# Fitting a minibinder to a charged site on a beta flower protein

A surface that mixes acidic, basic and hydrophobic side chains poses an awkward problem: a binder must cover the oily patches without leaving nearby charges short of water or a partner. The site studied here, on a 4-fold beta flower domain-containing protein from Methylobacterium, is such a surface. All structures and binding changes below were computed with a model, not measured.

Target sequence: MIELFDREGREAAFCRDGHSVYLWDGTPAAYIDGDAVYAYSGRLIGWTRDGWISDEAGGRLLFEFDAVGGPEKPRRQTKTTAGPRGTKPAKGTPEPVSPRPAPSRAWSDRSFAELV

Starting minibinder, 78 residues: SLKERFEAFLRRFFRENGLPLSDQFIEYFAEQLVLVENDEDARFFGEHLERRIKRLVGAEKMNKSAEEFKRLYERFLQ

Folding the sequences together gives this model.
Amino acid sequence: MIELFDREGREAAFCRDGHSVYLWDGTPAAYIDGDAVYAYSGRLIGWTRDGWISDEAGGRLLFEFDAVGGPEKPRRQTKTTAGPRGTKPAKGTPEPVSPRPAPSRAWSDRSFAELV
Amino acid sequence: SLKERFEAFLRRFFRENGLPLSDQFIEYFAEQLVLVENDEDARFFGEHLERRIKRLVGAEKMNKSAEEFKRLYERFLQ
């Protein structure tokens, strides 16, 4: 999960340590605990699976280069320079996890940035 | 260049372990080196790369070559 792309093939986020997800500009956005993805407030955003980050309903938000099992991946856009990593805020109390949804072949109707 | 050294390391690993070469796979990960800024990033990058190779070639083949991968990756780092 080093680079994460949105439904338009834009570089949207990165994760360089396996737990800390930043927006492409370097803003701290989310953290990963097991397969669960949380906003720093503690709100459950969704799940990681097979190179995808999905929302709670299973709608796809972001993909890695070699992601499988989702909607048709767009062509990746021209690479840009990621911003410097900002300081991570404290983690809020995590929500209880909801049941993991069945995988969807649909994109989420929300963007990752809206949910963080 | 660092990119060229990385590609050489990874091609060597695939070749010496009888794994199928994928130029696109190698090039993609060579491009990701710009995102590695420190030793922690480099450690995760190696672990992540190992998992992606395992996805590419299958766990059985990669597990047999995992120690060689780690040795070559450490040598690539320094």

The binder began with helices 2 and 3 against the target, which offered hydrophobic I2 and F65, acidic E3, E64 and D66, and basic R16 and R85. Each mutant was compared with its parent, the best design up to that point. All swaps were in the binder.

## The aromatic contacts and the acidic loop

Due to Y28F, the predicted interaction was undermined. In the parent, Y28 on helix 2 rested against target F65 and R76. Phenylalanine lacks only the hydroxyl, yet the mutant could not be placed reliably, so its contacts offered no explanation.

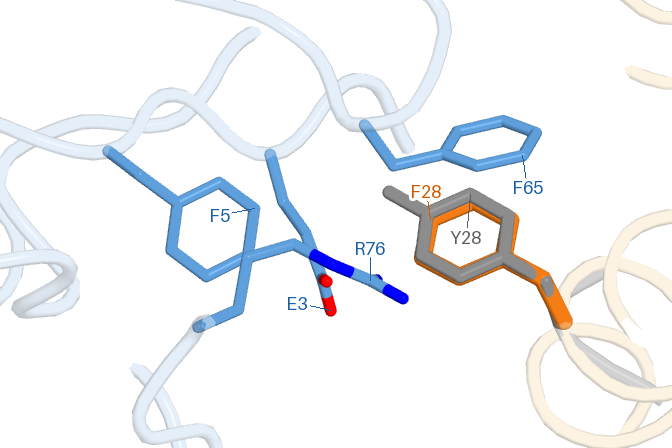
Y28F is shown near target E3, F65 and R76, with the old side chain gray, the new one orange and target residues blue. Only one of the repeated predictions is pictured each time, with dashes for its possible hydrogen bonds; the text counts only contacts that most of the models share.

F44N in the binder was predicted to give far poorer binding than the parent. F44 on helix 3 had covered the target loop of R16, D17 and G18, and the mutant found no dependable binding position. A small, polar amide probably could not replace the broad face of the ring.

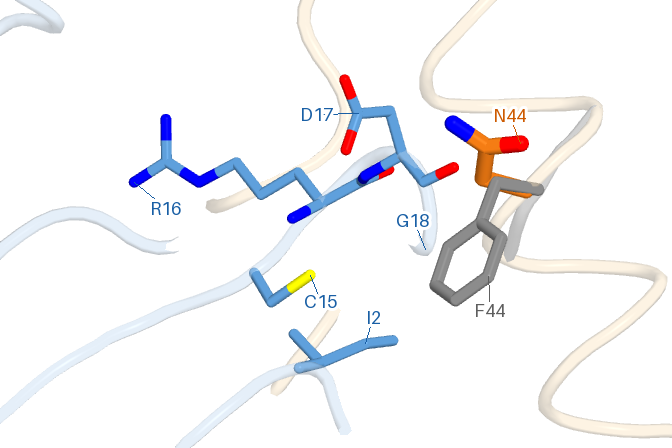
F44N is overlaid on the parent's pose beside target I2, R16, D17 and G18.

With R52A, the modelled association seemed to improve greatly. R52 on helix 3 had formed salt bridges with target E64 and D66, whereas alanine simply sat against D66. Binder H48 gained a hydrogen bond to D66, and binder R55 and D41 gained salt bridges to target E64 and R16 respectively, although Q32 and L35 on helix 2 lost some packing. The long arginine may have kept its neighbors from better positions. This mutant became the parent.

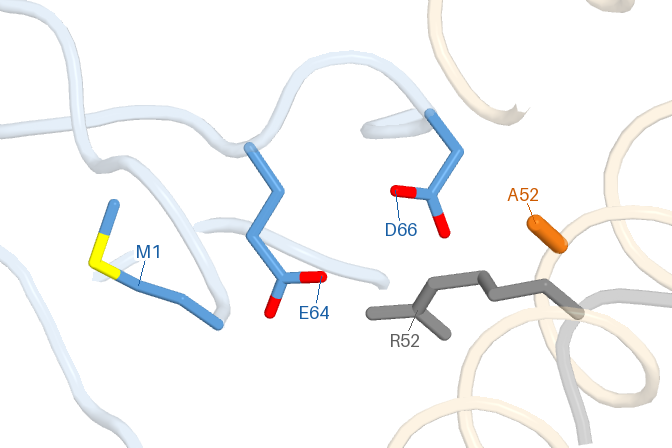
R52A is shown with target M1, E64 and D66.

## The rim and center of the helical face

Due to E31N, the computed interaction was little disturbed. E31 on helix 2 had only grazed target K79, and asparagine made no lasting contact, as might be expected at the rim. The bond from binder H48 to target D66 disappeared at no evident cost. The parent was kept.

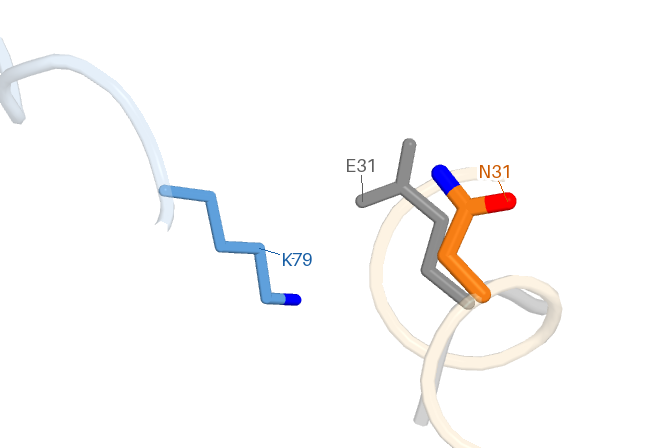
E31N is shown beside target K79.

F44Q likely made a poorer binder than the parent, according to the prediction. Glutamine hydrogen-bonded to the backbone of target R16 but gave up the ring's packing across I2, R16, D17 and G18. New salt bridges, from binder E31 to target R76 and binder R51 to target E64, apparently did not repay that loss.

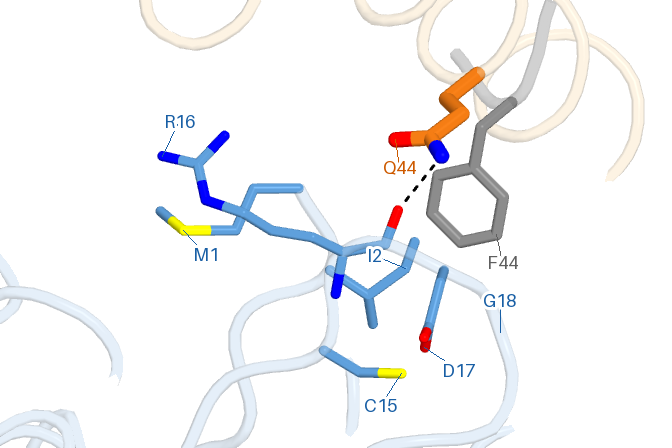
F44Q is shown among target I2, R16, D17 and G18.

With Y28R, the predicted association seemed to deteriorate. In this parent, Y28 hydrogen-bonded to target E3 while lying against F65 and R76. Arginine kept only the F65 contact, and binder Q32 also lost its bond to E3. A flexible cation probably suited the neighborhood of target R76 less well than tyrosine did.

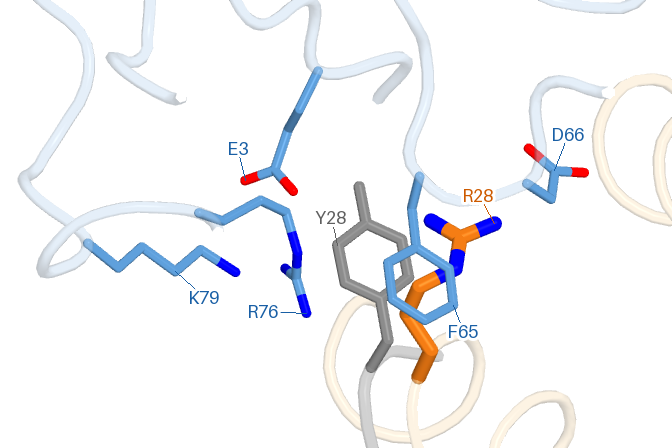
Y28R is shown with target E3, F65 and R76.

Due to A52V, the modelled interaction was severely undermined. Valine still touched target D66, but the hydrogen bonds from binder Y28 to target E3 and binder H48 to D66 were lost. Alanine had now outranked both arginine and valine, suggesting that space here was tight. Valine's branched side chain also fits helices less comfortably.

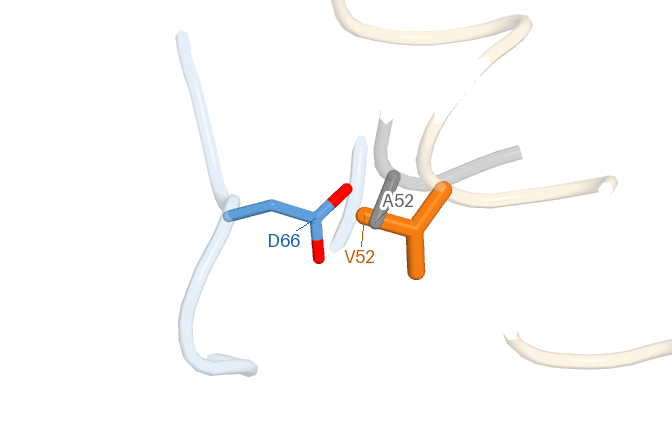
A52V is shown against target D66.

E31D in the binder was predicted to be on par with the parent and was not carried forward. The shorter acid brushed target K79 just as glutamate had. Together with E31N, this suggested that neither length nor charge mattered much here.

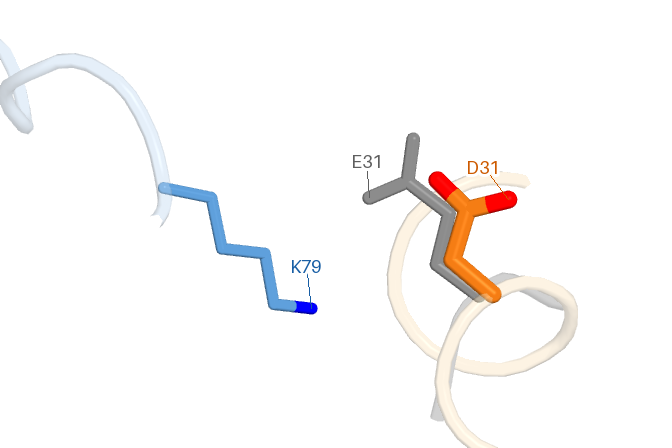
E31D is shown next to target K79.

With Y28F, now made in the R52A parent, the computed association seemed to deteriorate sharply. The ring still lay against target F65 and R76, but its hydrogen bond to E3 vanished with the hydroxyl. Binder Q32 and H48 also lost their bonds to target E3 and D66 respectively. The hydroxyl may have helped to hold helix 2 in register.

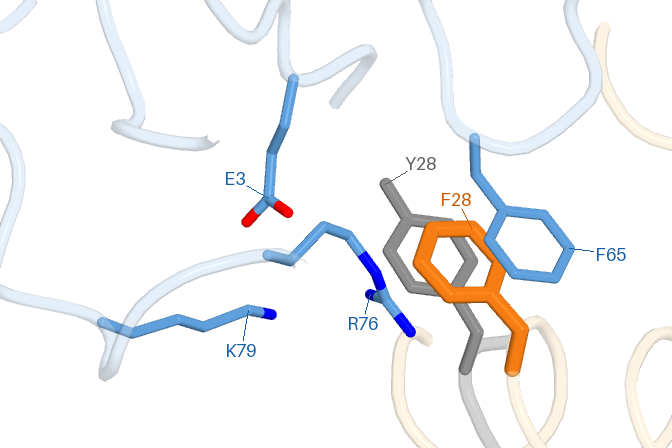
Y28F is shown with target E3, F65, R76 and K79.

Due to Q32Y, the predicted interaction was greatly weakened. Tyrosine preserved this helix 2 position's hydrogen bond to target E3 and added packing against M1 and E3. However, binder F29 lost contact with target F65, and binder H48 lost its bond to D66. The rigid ring may have disturbed the wider fit despite its local gains.

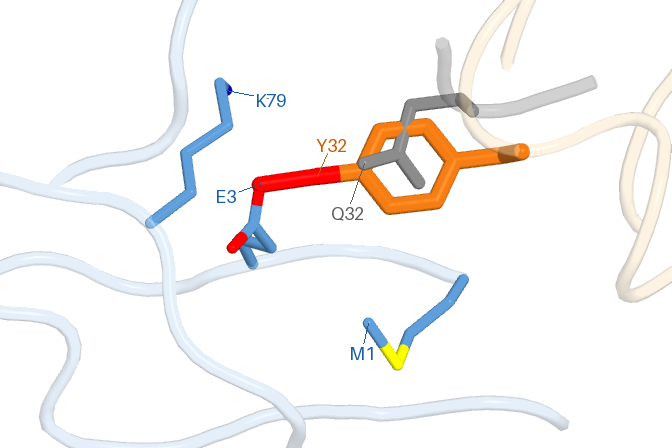
Q32Y is shown near target M1, E3 and K79.

F44Y was expected to make a far poorer binder than the parent. Where phenylalanine had nestled against target I2, R16, D17 and G18, tyrosine only skimmed R16 and D17. As with asparagine and glutamine, a polar group seemed unwelcome here, even on the same ring.

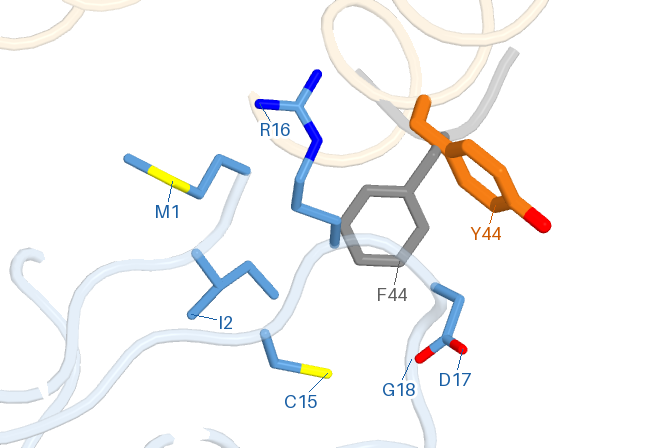
F44Y is shown beside target I2, R16, D17 and G18.

With Q32M, the modelled association seemed to hold, and the parent stayed. Methionine exchanged the hydrogen bond to target E3 for packing against M1 and E3. Since tyrosine had kept that bond and fared much worse, a slim, flexible shape probably mattered more than the bond.

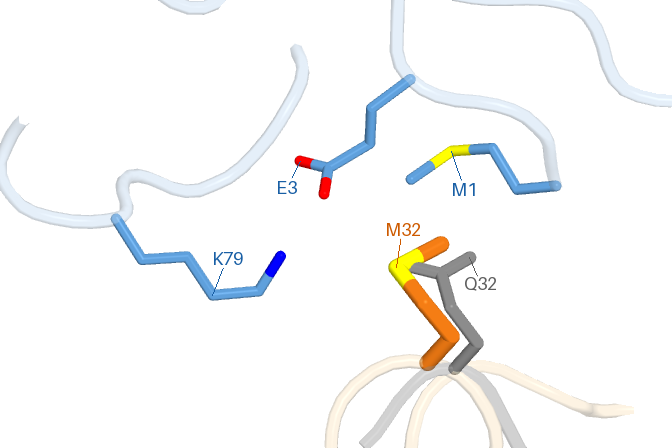
Q32M is shown with target M1, E3 and K79.

## The charged ends of helix 3 and the outer surface

Due to R55L, the computed interaction was badly undermined. R55 on helix 3 had lain against target D50 and D66 and formed salt bridges with E64 and D66. No trustworthy arrangement emerged for the mutant, plausibly because leucine offered neither the reach nor the charge for this acidic patch.

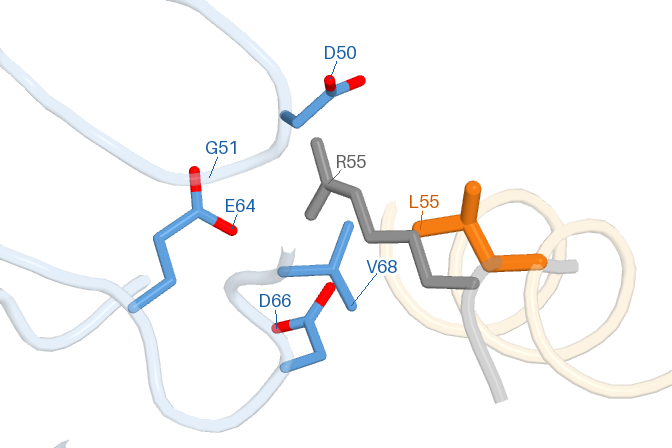
R55L is overlaid on the parent's pose near target D50, E64, D66 and V68.

D41E in the binder was predicted to give far better binding than the parent. D41, early in helix 3, had formed a salt bridge with target R16. Glutamate, longer by one methylene, leaned on R16 and bridged to R85 as well. Binder E37, in the preceding loop, also gained packing with R16 and a salt bridge to R85. The charge was unchanged, so reach was the likely advantage. D41E joined R52A in the parent.

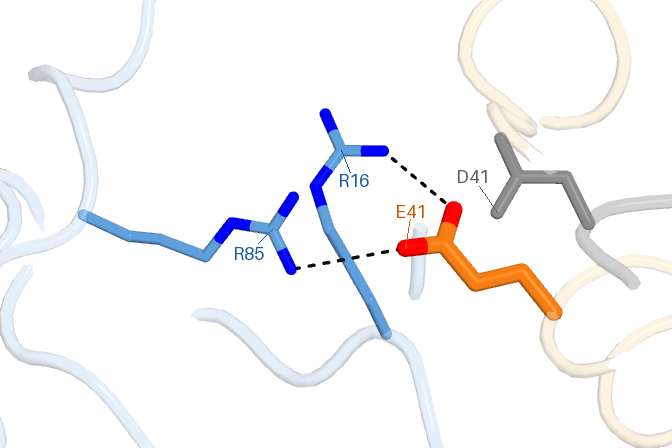
D41E is shown with target R16 and R85.

With K3R, the modelled association seemed to deteriorate. Neither side chain at this helix 1 position made steady contact with the target. Binder L35 lost its packing against target M1, but the contacts did not explain how the swap led to this.

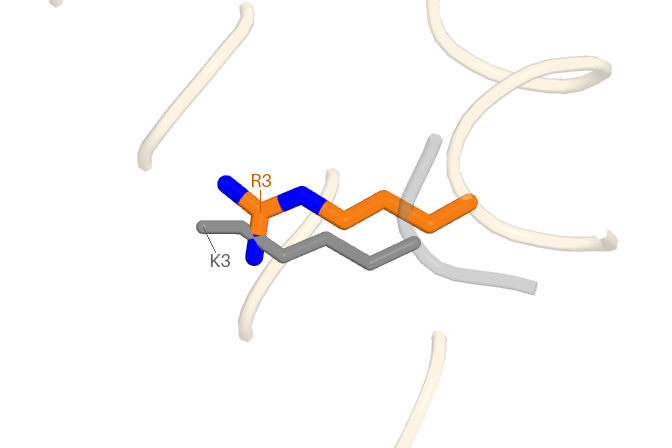
K3R is shown with no target residue close enough to be drawn.

## The surface around target F65 and D66

Due to F25Y+F29Q, the predicted interaction was reinforced. Both helix 2 phenylalanines had rested on target F65. Y25 kept that contact and added packing and a hydrogen bond to target D66, while Q29 traded F65 for its own bond to D66. Binder R55 gained a bond to the backbone of D66 but lost its salt bridge to E64. Neutral donors probably suited a carboxylate partly shielded from water, although neither swap could be credited alone. Both were carried forward.

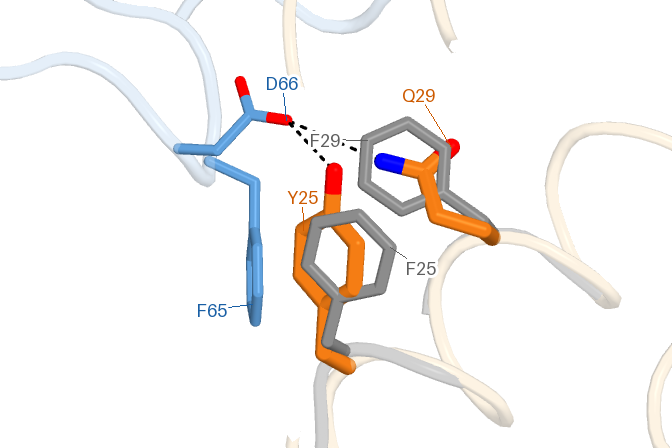
F25Y+F29Q is shown beside target F65 and D66.

R55T likely made a poorer binder than this new parent, by the model's estimate. Arginine had stretched along target D50, D66 and V68, engaging both the carboxylate and the backbone of D66. Threonine, short and neutral, scarcely reached V68, and binder L56 also lost its contact with D66.

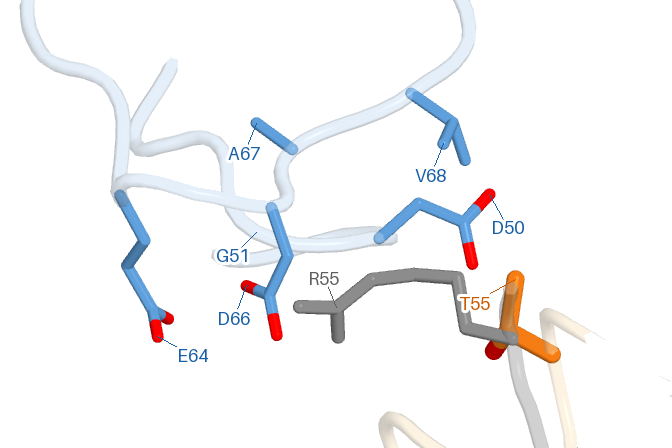
R55T is shown among target D50, E64, D66 and V68.

With H48F+R55K, the computed association seemed to deteriorate steeply. On helix 3, F48 retained histidine's packing against target I2 and E64 but could not hydrogen-bond to E64. K55 kept the positive charge yet only grazed target D50. Binder Y25 also lost its bond to target D66. Either swap, or both, could have caused the decline.

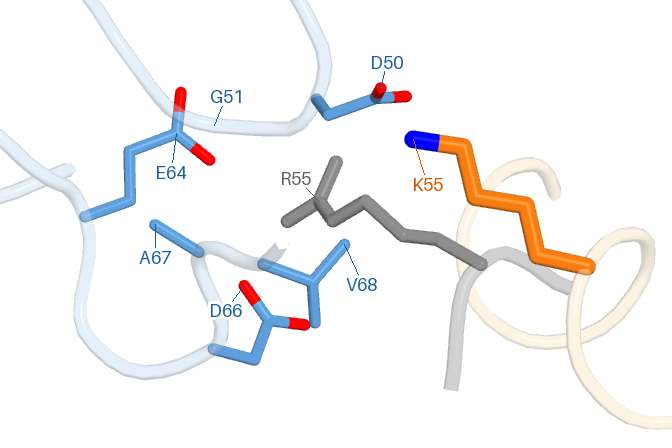
The R55K swap of this pair is shown with target D50, E64, D66 and V68.

Due to R55E+L56E, the modelled interaction was undermined. Both positions had touched target D66, but the binder now shifted: E55 met target F65 and formed a salt bridge with R76, E56 had no stable partner, and binder Y25 left F65 and D66. Repulsion from the acidic loop may have driven the move, though the share of each swap was unresolved.

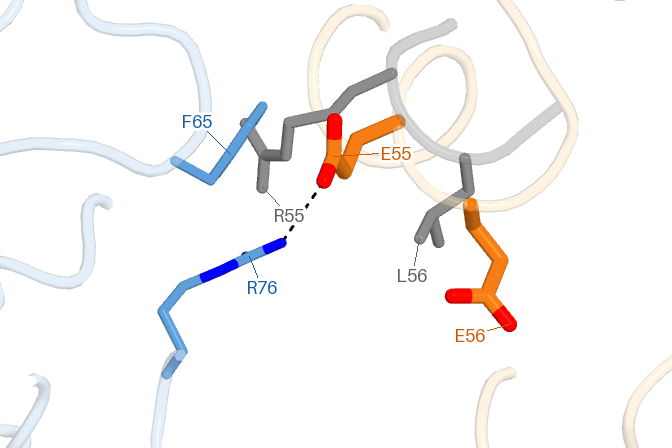
R55E+L56E is shown near target F65 and R76, with the parent overlaid on the new pose.

## The whole interface

The best design carried F25Y+F29Q+D41E+R52A. Its interface was modelled with confidence, and it was predicted to bind far better than the start.

Final sequence: SLKERFEAFLRRFFRENGLPLSDQYIEYQAEQLVLVENDEEARFFGEHLERAIKRLVGAEKMNKSAEEFKRLYERFLQ

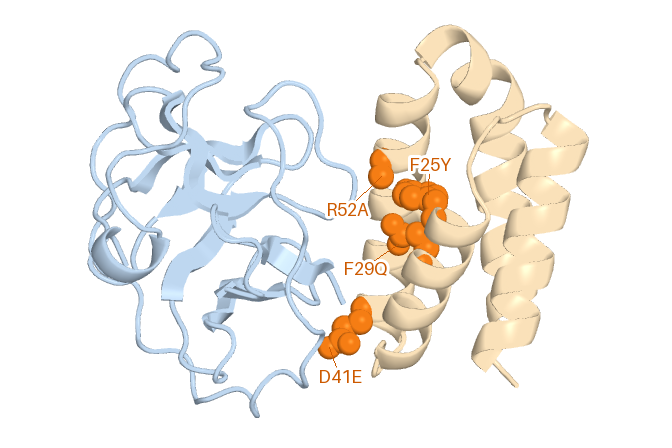
The final complex is shown with the target pale blue, the binder pale orange and the side chains that differ from the start as orange spheres.

The predictions favored aromatic packing flanked by well-placed charges. On the binder, that meant phenylalanine at 44 over target I2 and the R16 to G18 loop, and tyrosine at 28 to reach target F65 and E3. Glutamate at 41, alongside binder E37, matched target R16 and R85. Around target E64 and D66, the preferred binder had arginine at 55, a small alanine at 52 and the donors Y25 and Q29, tested only together. It also retained H48 and L56, neither of which was varied alone.

Binder position 31 tolerated asparagine or aspartate, and 32 accepted flexible glutamine or methionine. The predictions argued against polar groups at 44, losing the hydroxyl at 28, a bulky ring at 32, larger side chains at 52, and short, neutral or acidic replacements at 55.